The target is a DNA-binding transcriptional regulator of the XRE family from Actinomycetes, or possibly one domain of it.

Target sequence: MRTISMQWNLRQVMADRGLFQTSQLLPLLEERGIHLTREHVYRLVTKPPQRLNTDVFVALCDALGCTPNDLVVPVVEQRPAAKTGTTDSGPKIGSLRPVRAKVRRPDGA

Starting nanobody, numbered sequentially along the chain: QVQLQESGGGLVQAGGSLRLSCAASGIISDDYVMAWYRQTPGKQRERIAIIFSANNTRYVDSVKGRFTISRDDAKNTMYLQMNSLIPEDTAVYYCNLNEFGPDDGKSFWGRGTQVTVSS

Predicted structure:
């Protein structure tokens, strides 16, 4: 099974260039036509984005003098096929749940 | 307020090794970025190694392969292992710590330790 995630290096690239205040990106992005709020920029630096506008992405690269590979590093984890089906298998027997009678809530609910 | 103190400098012959330590008086966390700088007379201070995490380090070309930066946050200490030293490595070495912030990131510096590499 392959698990894919991303290492977001914006903070590291900024630090490499002596930028330790996230608001320092605001004027750099403004010069490149990118208008983000201060809060949005802070979030962009401190948390990996799930969605990133490509105009913002290339503006960051230009402003920081870096490449896309400097900012985004894919992380691929490959786990050996587990031979056991016993982990997580508790639910297989889950019809043990008391059924308050599902027939009705009881909750079944 | 973090105070930084370097140790481990001194005189060493070319080809030798030194390990520099930088002890911090305050608590260090993953939010701090740490680096080593060096300065020779008549030149501006140069960052030679920076560490973001145990597996995320960068070096200038002149020390790559010879120097290793590491950090031990449990001991509030950063290290620079310096191998295969050459006379051009002679300098005052400074540790540096930066805290990220929205408008008020803080930077802290040690007092420096002299490293002298003789031919």
């Amino acid at each position: 099974m392959r698990t894919i995630s991303m290492q977001w290096n914006l903070r590291q690239v900024m630090a490499d260039r002596g930028l330790f205040q996230t608001s320092q990106l605001l004027p750099l992005l403004e010069e490149r036509g990118i208008h983000l709020t201060r809060e949005h920029v802070y979030r962009l630096v401190t948390k990996p984005p799930q969605r990133l506008n490509t105009d913002v992405f290339v503006a960051l690269c230009d402003a920081l003098g870096c490449t896309p590979n400097d900012l985004v590093v894919p992380v691929v984890e490959q786990r050996p096929a587990a031979k056991t089906g016993t982990t997580d298998s508790g639910p297989k027997i889950g019809s043990l749940r008391p059924v308050r009678a599902k027939v009705r809530r009881p909750d079944g609910a | 307020q973090v105070q930084l103190q370097e140790s481990g400098g001194g005189l060493v012959q070319a080809g030798g090794s030194l390990r520099l330590s930088c002890a911090a008086s305050g608590i260090i966390s993953d939010d701090y970025v740490m680096a080593w700088y060096r300065q020779t007379p008549g030149k501006q201070r140069e960052r030679i190694a920076i560490i973001f995490s145990a597996n995320n380090t960068r070096y200038v070309d002149s020390v790559k392969g010879r120097f290793t930066i590491s950090r031990d946050d449990a001991k509030n200490t950063m290290y620079l292992q310096m191998n295969s030293l050459i006379p051009e490595d002679t300098a005052v070495y400074y540790c540096n710590l930066n805290e990220f912030g929205p408008d008020d990131g803080k930077s802290f510096w040690g007092r420096g330790t002299q490293v002298t590499v003789s031919s």

All structures and binding effects described here are computed predictions, not measurements.

Can you tell whether F52→W/R58→Y damages the binder's interface with the target? Yes, binding is predicted to suffer. In CDR2 of the starting design, F52 lies against Q12 and A15 on a target helix, and R58 forms a salt bridge with target D16. The mutant enlarges one side chain and removes the other's charge, and it cannot be placed reliably. The starting design remains the parent, the best design so far, on which each mutant is built.

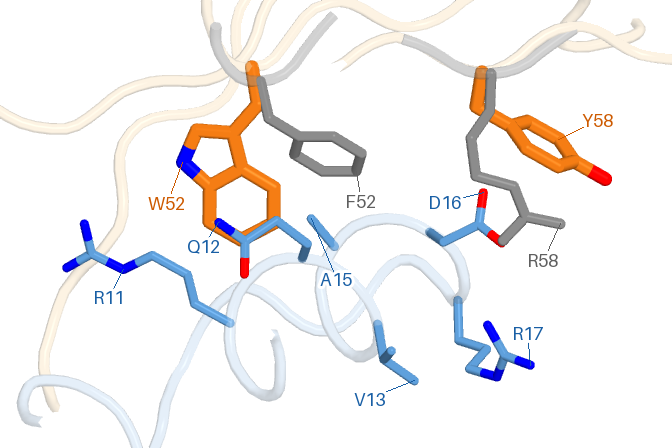
F52→W/R58→Y overlaid on the parent's pose near target Q12, A15 and D16, with old side chains gray, new ones orange and target residues blue. In every panel, a dashed line is a polar contact in that particular model; only those that persist from model to model count as bonds in the text.

Would R58→Y alone compromise the binder's hold? Yes, a weaker hold is predicted. Again no dependable pose emerges, so this substitution is enough to do harm. Tyrosine can donate a hydrogen bond but offers target D16 no positive charge, which may matter in this pose.

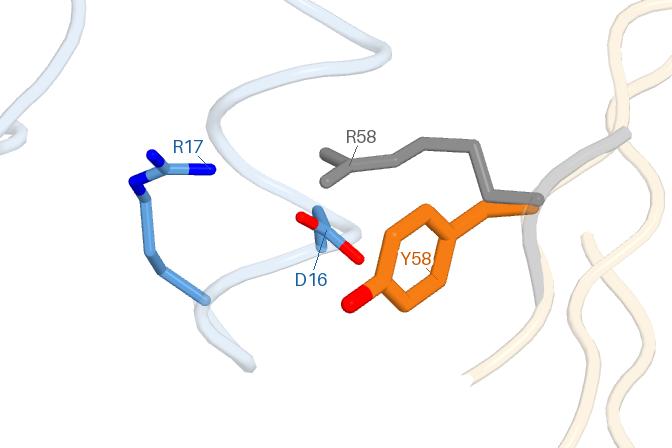
R58→Y overlaid on the parent's pose beside target D16 and R17.

If we swap in D31→V/N98→W, does the binder hold on any differently? Yes, it is predicted to lose hold. D31 in CDR1 only grazes target R11, while N98 in CDR3 rests on target F20. Tryptophan may be too large for that spot, but the mutant's placement is uncertain and either substitution could be responsible.

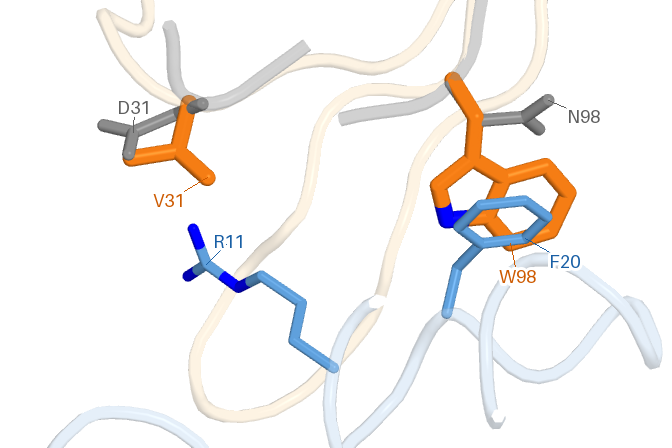
D31→V/N98→W overlaid on the parent's pose near target R11 and F20.

Is R58→N/F100→M/P102→I worse at binding than the parent? Yes, it is computed to be worse. The parent's F100, in CDR3, nestles among target R11, M14, A15, F20 and V45, and its P102 lies against target Y42. The mutant trades the F100 ring for a flexible chain and also gives up the charge at 58. Without a trustworthy pose, the blame cannot be divided.

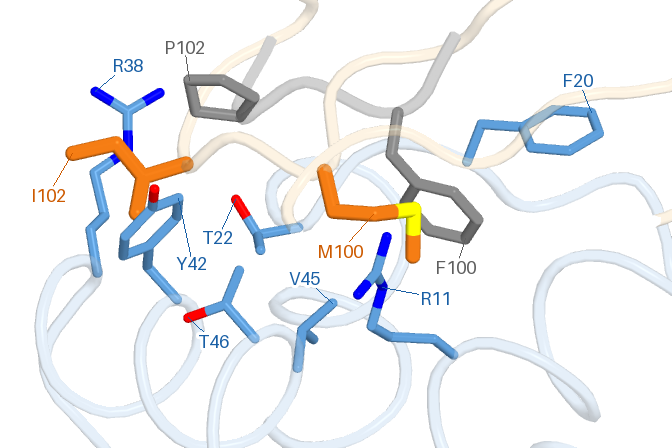
F100→M and P102→I among target R11, F20, R38, Y42 and V45.

Can you say whether G105→L harms the interface? Yes, the prediction is that binding suffers. G105 in CDR3 scarcely reaches target F20 and Q21, yet the mutant has no well-defined pose. Glycine permits tight turns and takes little room, so the loop may need it for its shape.

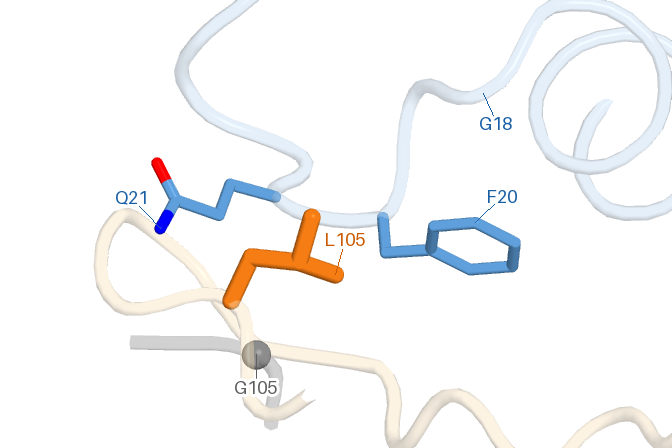
G105→L overlaid on the parent's pose near target F20 and Q21.

Would F52→Q/F100→L undermine the binder's grip? Yes, a much weaker grip is predicted. Two aromatic rings go at once, one from the target's Q12 and A15 and one from the patch around its F20, and the model cannot settle on a pose. Polar glutamine and smaller leucine plausibly cover these surfaces less well.

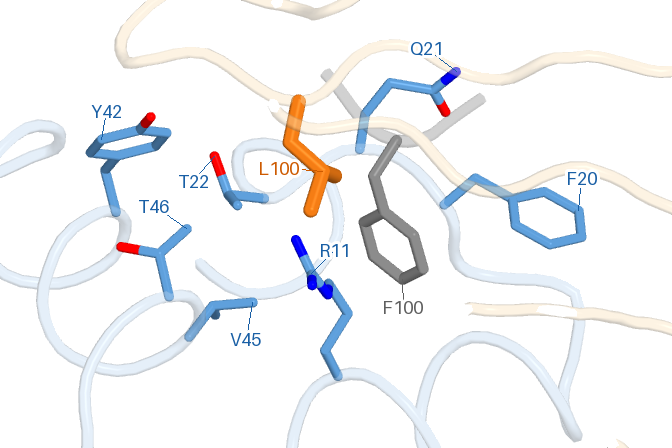
F100→L surrounded by target R11, F20, T22 and V45.

With D31→E/G101→L in place, does the binder hold on differently? Not really; the predicted hold is about the same. E31 only brushes target R11 and Y42. The parent's G101 makes backbone-to-backbone hydrogen bonds with target F20 and T22, and leucine keeps the one to T22. Position 101 seems to have room for a side chain, but the parent stays.

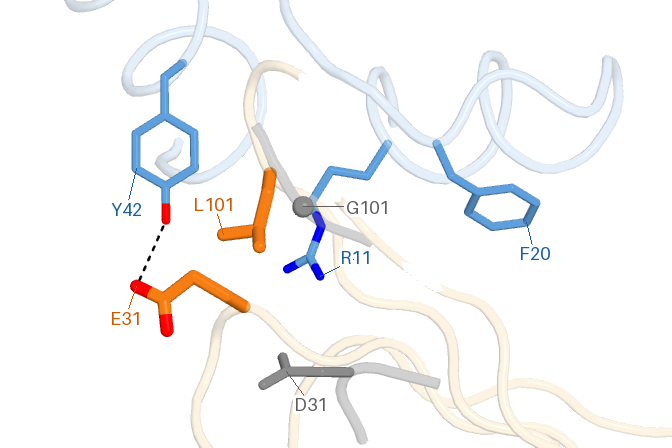
G101→L and D31→E near target R11, F20 and Y42.

Does N98→Y/P102→I bind worse than the parent? No, the two are predicted to be comparable. Y98 still rests on target F20 and adds a hydrogen bond to its backbone. I102 reaches target R38 as well as Y42, though its backbone now bonds to target T22 instead of S23. Elsewhere, binder D31 gains a hydrogen bond to target Y42, while binder V33, R47 and F100 each lose some packing. Gains and losses may cancel, and neither substitution is kept.

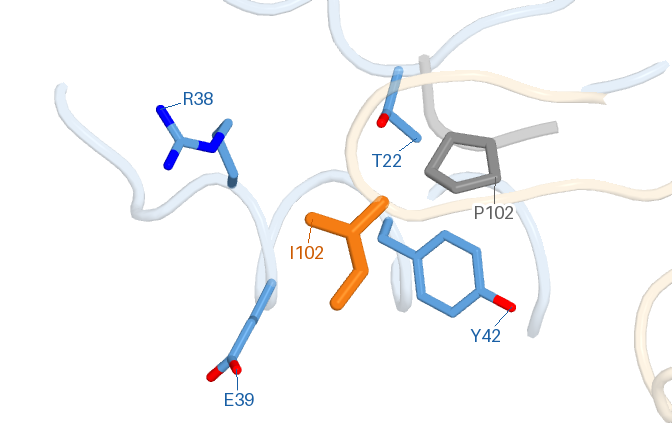
P102→I beside target T22, R38 and Y42.

Can you tell whether F52→S/F100→W damages the interface? Yes, binding is expected to suffer. Serine is too short to cover target Q12 and A15 as F52 does, and tryptophan may overfill the space F100 occupies. Both explanations are tentative, since the mutant finds no convincing position on the target.

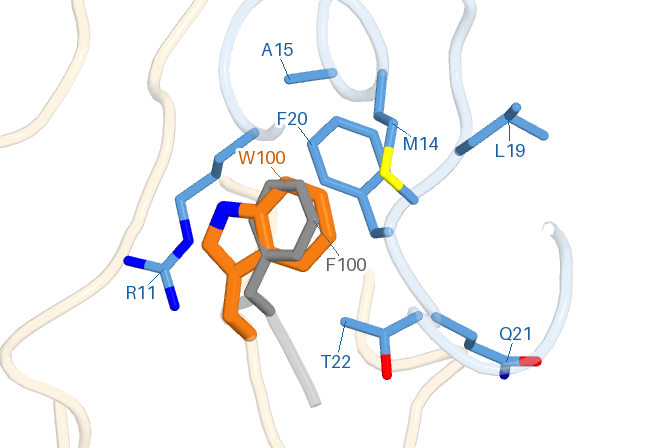
F100→W overlaid on the parent's pose among target R11, M14, A15 and F20.

Would N98→Q/G101→S compromise the binder's hold? Unlikely; the hold is predicted to tighten. Q98 rests on target F20 as asparagine does, and S101 preserves the backbone bonds to target F20 and T22. Binder D31 picks up target T46, while binder V33 and R47 lose their packing on target F20 and D16, respectively. These contacts hardly explain the gain, though serine might steady the loop. This mutant becomes the parent.

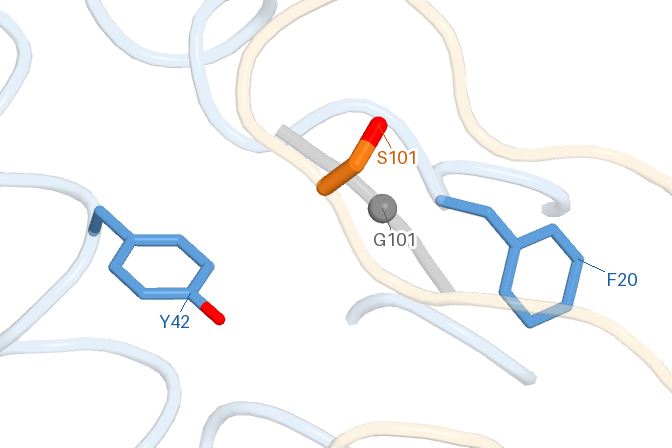
G101→S near target F20 and Y42.

If we introduce R58→K/F100→I, does the hold change? Yes, the binder is predicted to lose some hold. K58 retains the salt bridge to target D16 but loses arginine's packing on target Q12 and D16. I100 touches only target R11, where phenylalanine also reaches target F20 and V45. Preserving the charge apparently does not make up for the lost packing.

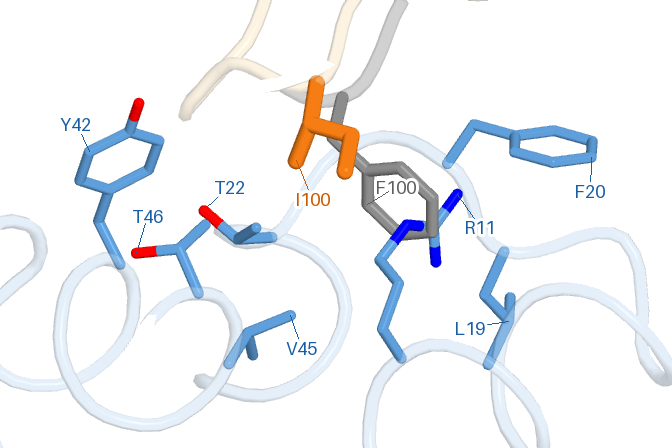
F100→I facing target R11, F20 and V45.

Is N56→S/R58→L a worse binder than the parent? Yes, by prediction it is worse. In CDR2, N56 rests against target Q12, which the shorter serine barely reaches. L58 still lies on target D16 but cannot form a salt bridge. Binder F100 gains contact with target A15, evidently too little to offset these losses.

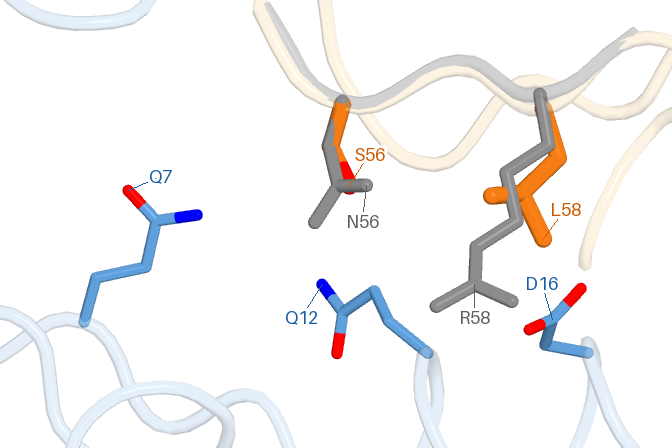
R58→L and N56→S near target Q7, Q12 and D16, with the parent overlaid on the new pose.

Can you say whether R58→K/D103→G harms the interface? Yes, predicted binding suffers. K58 keeps the salt bridge to target D16 but no longer touches target Q12. In CDR3, D103 hydrogen-bonds to target S23 and pairs with the positive charge of target R38. Glycine loses both, retaining only a backbone bond to target Q21. The missing carboxylate is a plausible cause, although lysine may contribute.

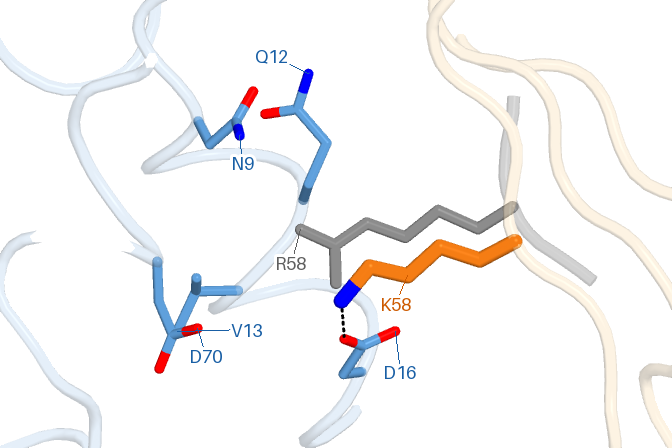
R58→K near target N9, Q12 and D16.

Would D31→T/P102→I loosen the binder's grip? Probably not; a tighter grip is predicted. T31 gives up aspartate's hydrogen bond to target Y42 and its contact with target T46. I102, however, keeps the backbone bonds to target T22 and S23 and packs against both target R38 and Y42, where proline reaches only Y42. The branched hydrophobic chain may suit the arginine's nonpolar stem and the tyrosine ring. Earlier mutants containing I102 bring no gain, so its partners seem to matter. Both substitutions pass into the new parent.

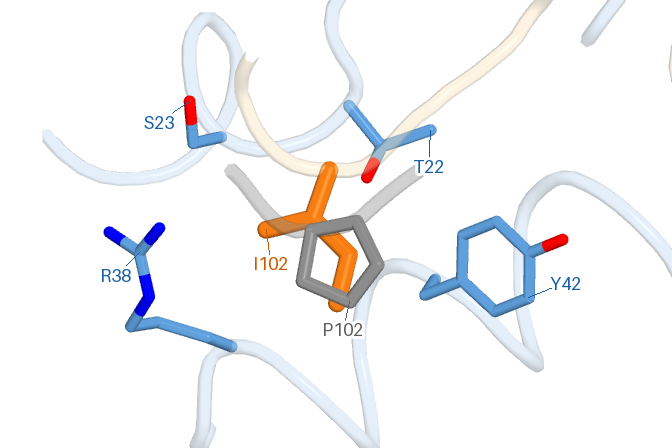
P102→I beside target T22, S23, R38 and Y42.

If we swap in F52→Y/Q98→R/I102→K, does the binder hold on any differently? Yes, its predicted hold falls sharply. Y52 keeps contact with target R11 but loses target Q12 and A15, while R98 still rests on target F20. K102 gains a salt bridge with target E39 but stops packing on target R38. A new salt bridge is thus no guarantee: the lost packing may outweigh it, as may the cost of adding positive charge near the target's arginines.

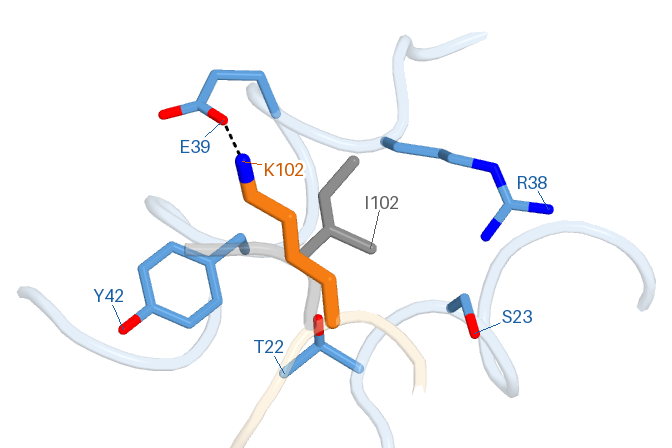
I102→K among target S23, R38, E39 and Y42.

Is F100→Q/D103→H worse at binding than the parent? Yes, it is computed to be far worse. Glutamine brings a polar amide to the largely hydrophobic patch of target M14, F20 and V45, and histidine removes the negative charge facing target R38. Two likely anchors of CDR3 change together, and no credible pose remains.

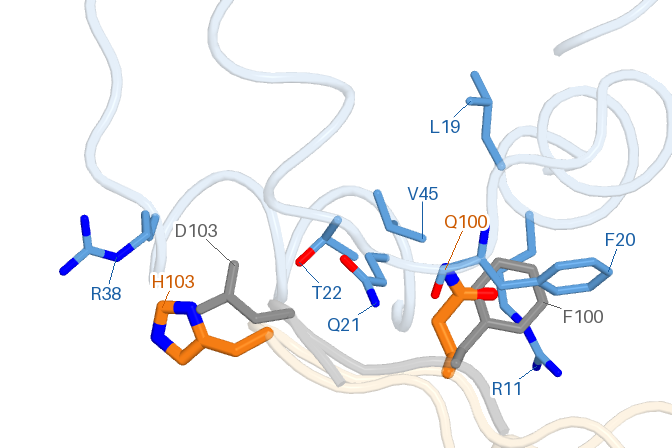
F100→Q and D103→H near target R11, F20, R38 and V45.

Can you tell whether Q98→M damages the interface? No, it is predicted to benefit binding. Both side chains rest on target F20, but methionine's flexible, nonpolar chain probably suits the ring better than an amide does. The pose also shifts: binder T31 hydrogen-bonds to target Y42, binder V33 meets target R11, and binder N56 loses its contacts with target Q7 and Q12. Binder R58 leaves its salt bridge with target D16 and packs on target Q7, so that pairing is dispensable in this pose. M98 is carried forward.

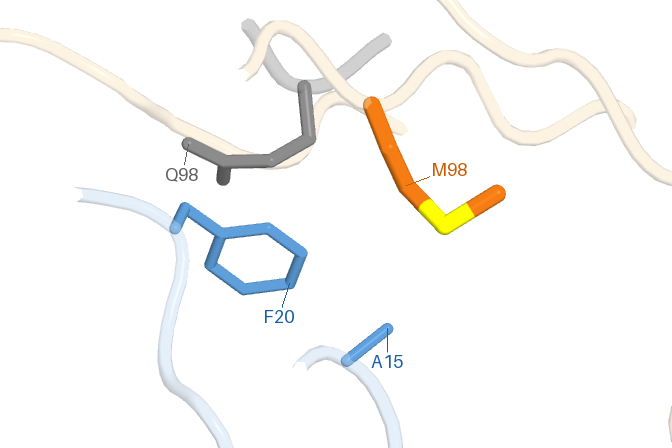
Q98→M near target A15 and F20.

Would Y59→H/D104→T/S107→D compromise the binder's hold? Unlikely; the modelled hold tightens. In CDR2, H59 grazes target G108, where tyrosine has no stable contact. In CDR3, T104 only brushes target Q21 and D107 rests on target F20, just as their predecessors do. The pose shifts again, but these small contact changes do not account for the gain. All three substitutions join the parent.

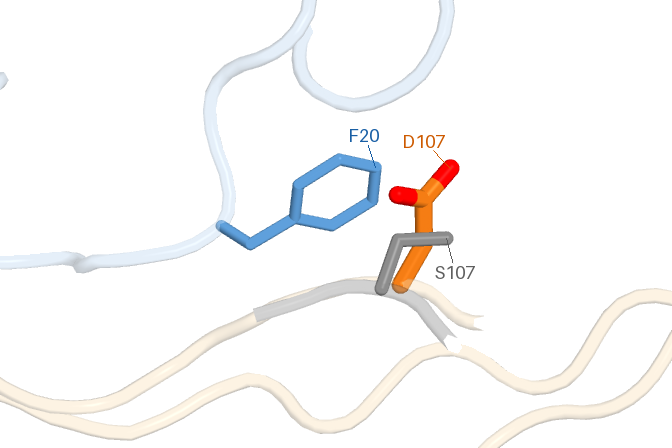
S107→D beside target F20.

With V33→I/I50→R/G105→N swapped in, does the binder hold on differently? Yes, it is predicted to lose much of its hold. In CDR1, I33 touches target F20 where valine touches target R11. In CDR2, I50 packs on target Q12 and A109, whereas R50 bonds to the backbone of target A15 and forms a salt bridge with target D16. N105 barely meets target Q21. Meanwhile, binder R58 loses target Q7 and N9, and binder D103 loses its hydrogen bond to target S23. The long arginine may displace its neighbors, or losing glycine may distort CDR3. The parent stays.

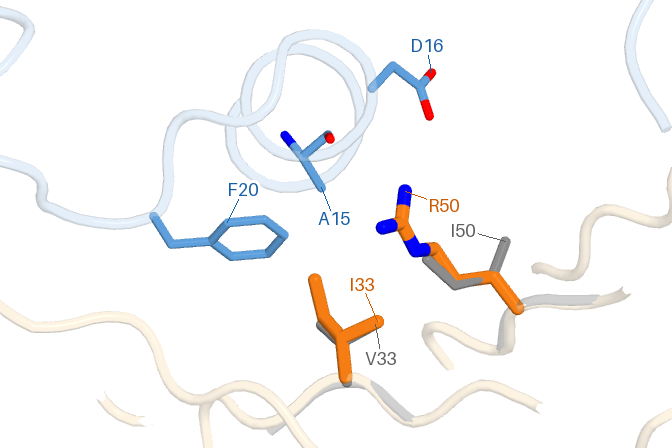
I50→R and V33→I near target A15, D16 and F20, with the parent overlaid on the new pose.

The best design overall carries D31→T/Y59→H/N98→M/G101→S/P102→I/D104→T/S107→D relative to the start. It is predicted to bind far better than the starting nanobody, and its interface is modelled with confidence.

Final sequence: QVQLQESGGGLVQAGGSLRLSCAASGIISDTYVMAWYRQTPGKQRERIAIIFSANNTRHVDSVKGRFTISRDDAKNTMYLQMNSLIPEDTAVYYCNLMEFSIDTGKDFWGRGTQVTVSS

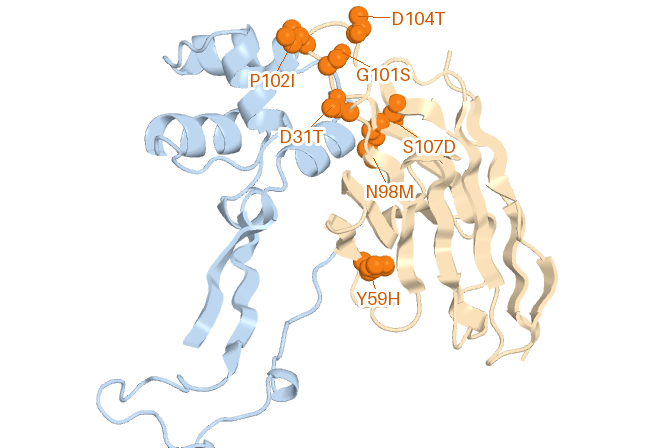
The final complex, with the target pale blue, the binder pale orange and side chains that differ from the start as orange spheres.

What does this target want from a binder? The predictions favor a CDR3 that surrounds target F20, with flexible, nonpolar methionine at 98 and phenylalanine at 100, which also lies against target R11. They favor a small residue at 101 and a branched hydrophobic one at 102, whose backbones bond to target F20, T22 and S23 while I102 covers target R38 and Y42. An aspartate at 103 complements target S23 and R38, and threonine at 31 offers a hydrogen bond to target Y42.

Along the target helix bearing R11, Q12 and D16, the predictions favor keeping the binder's nonpolar V33, I50 and F52 and its two arginines. In the final pose, framework R47 supplies the salt bridge to target D16, and R58 hydrogen-bonds to target Q7 and N9. Binder R47, I50, R58 and V60 also meet target A109, at the end of the chain.

The predictions disfavor replacing binder F52, R58, F100, D103 or G105. Every mutant that does so fares worse, though only R58→Y and G105→L are tested alone. They also caution against trading established packing for a new salt bridge, as the mutants carrying R50 and K102 do.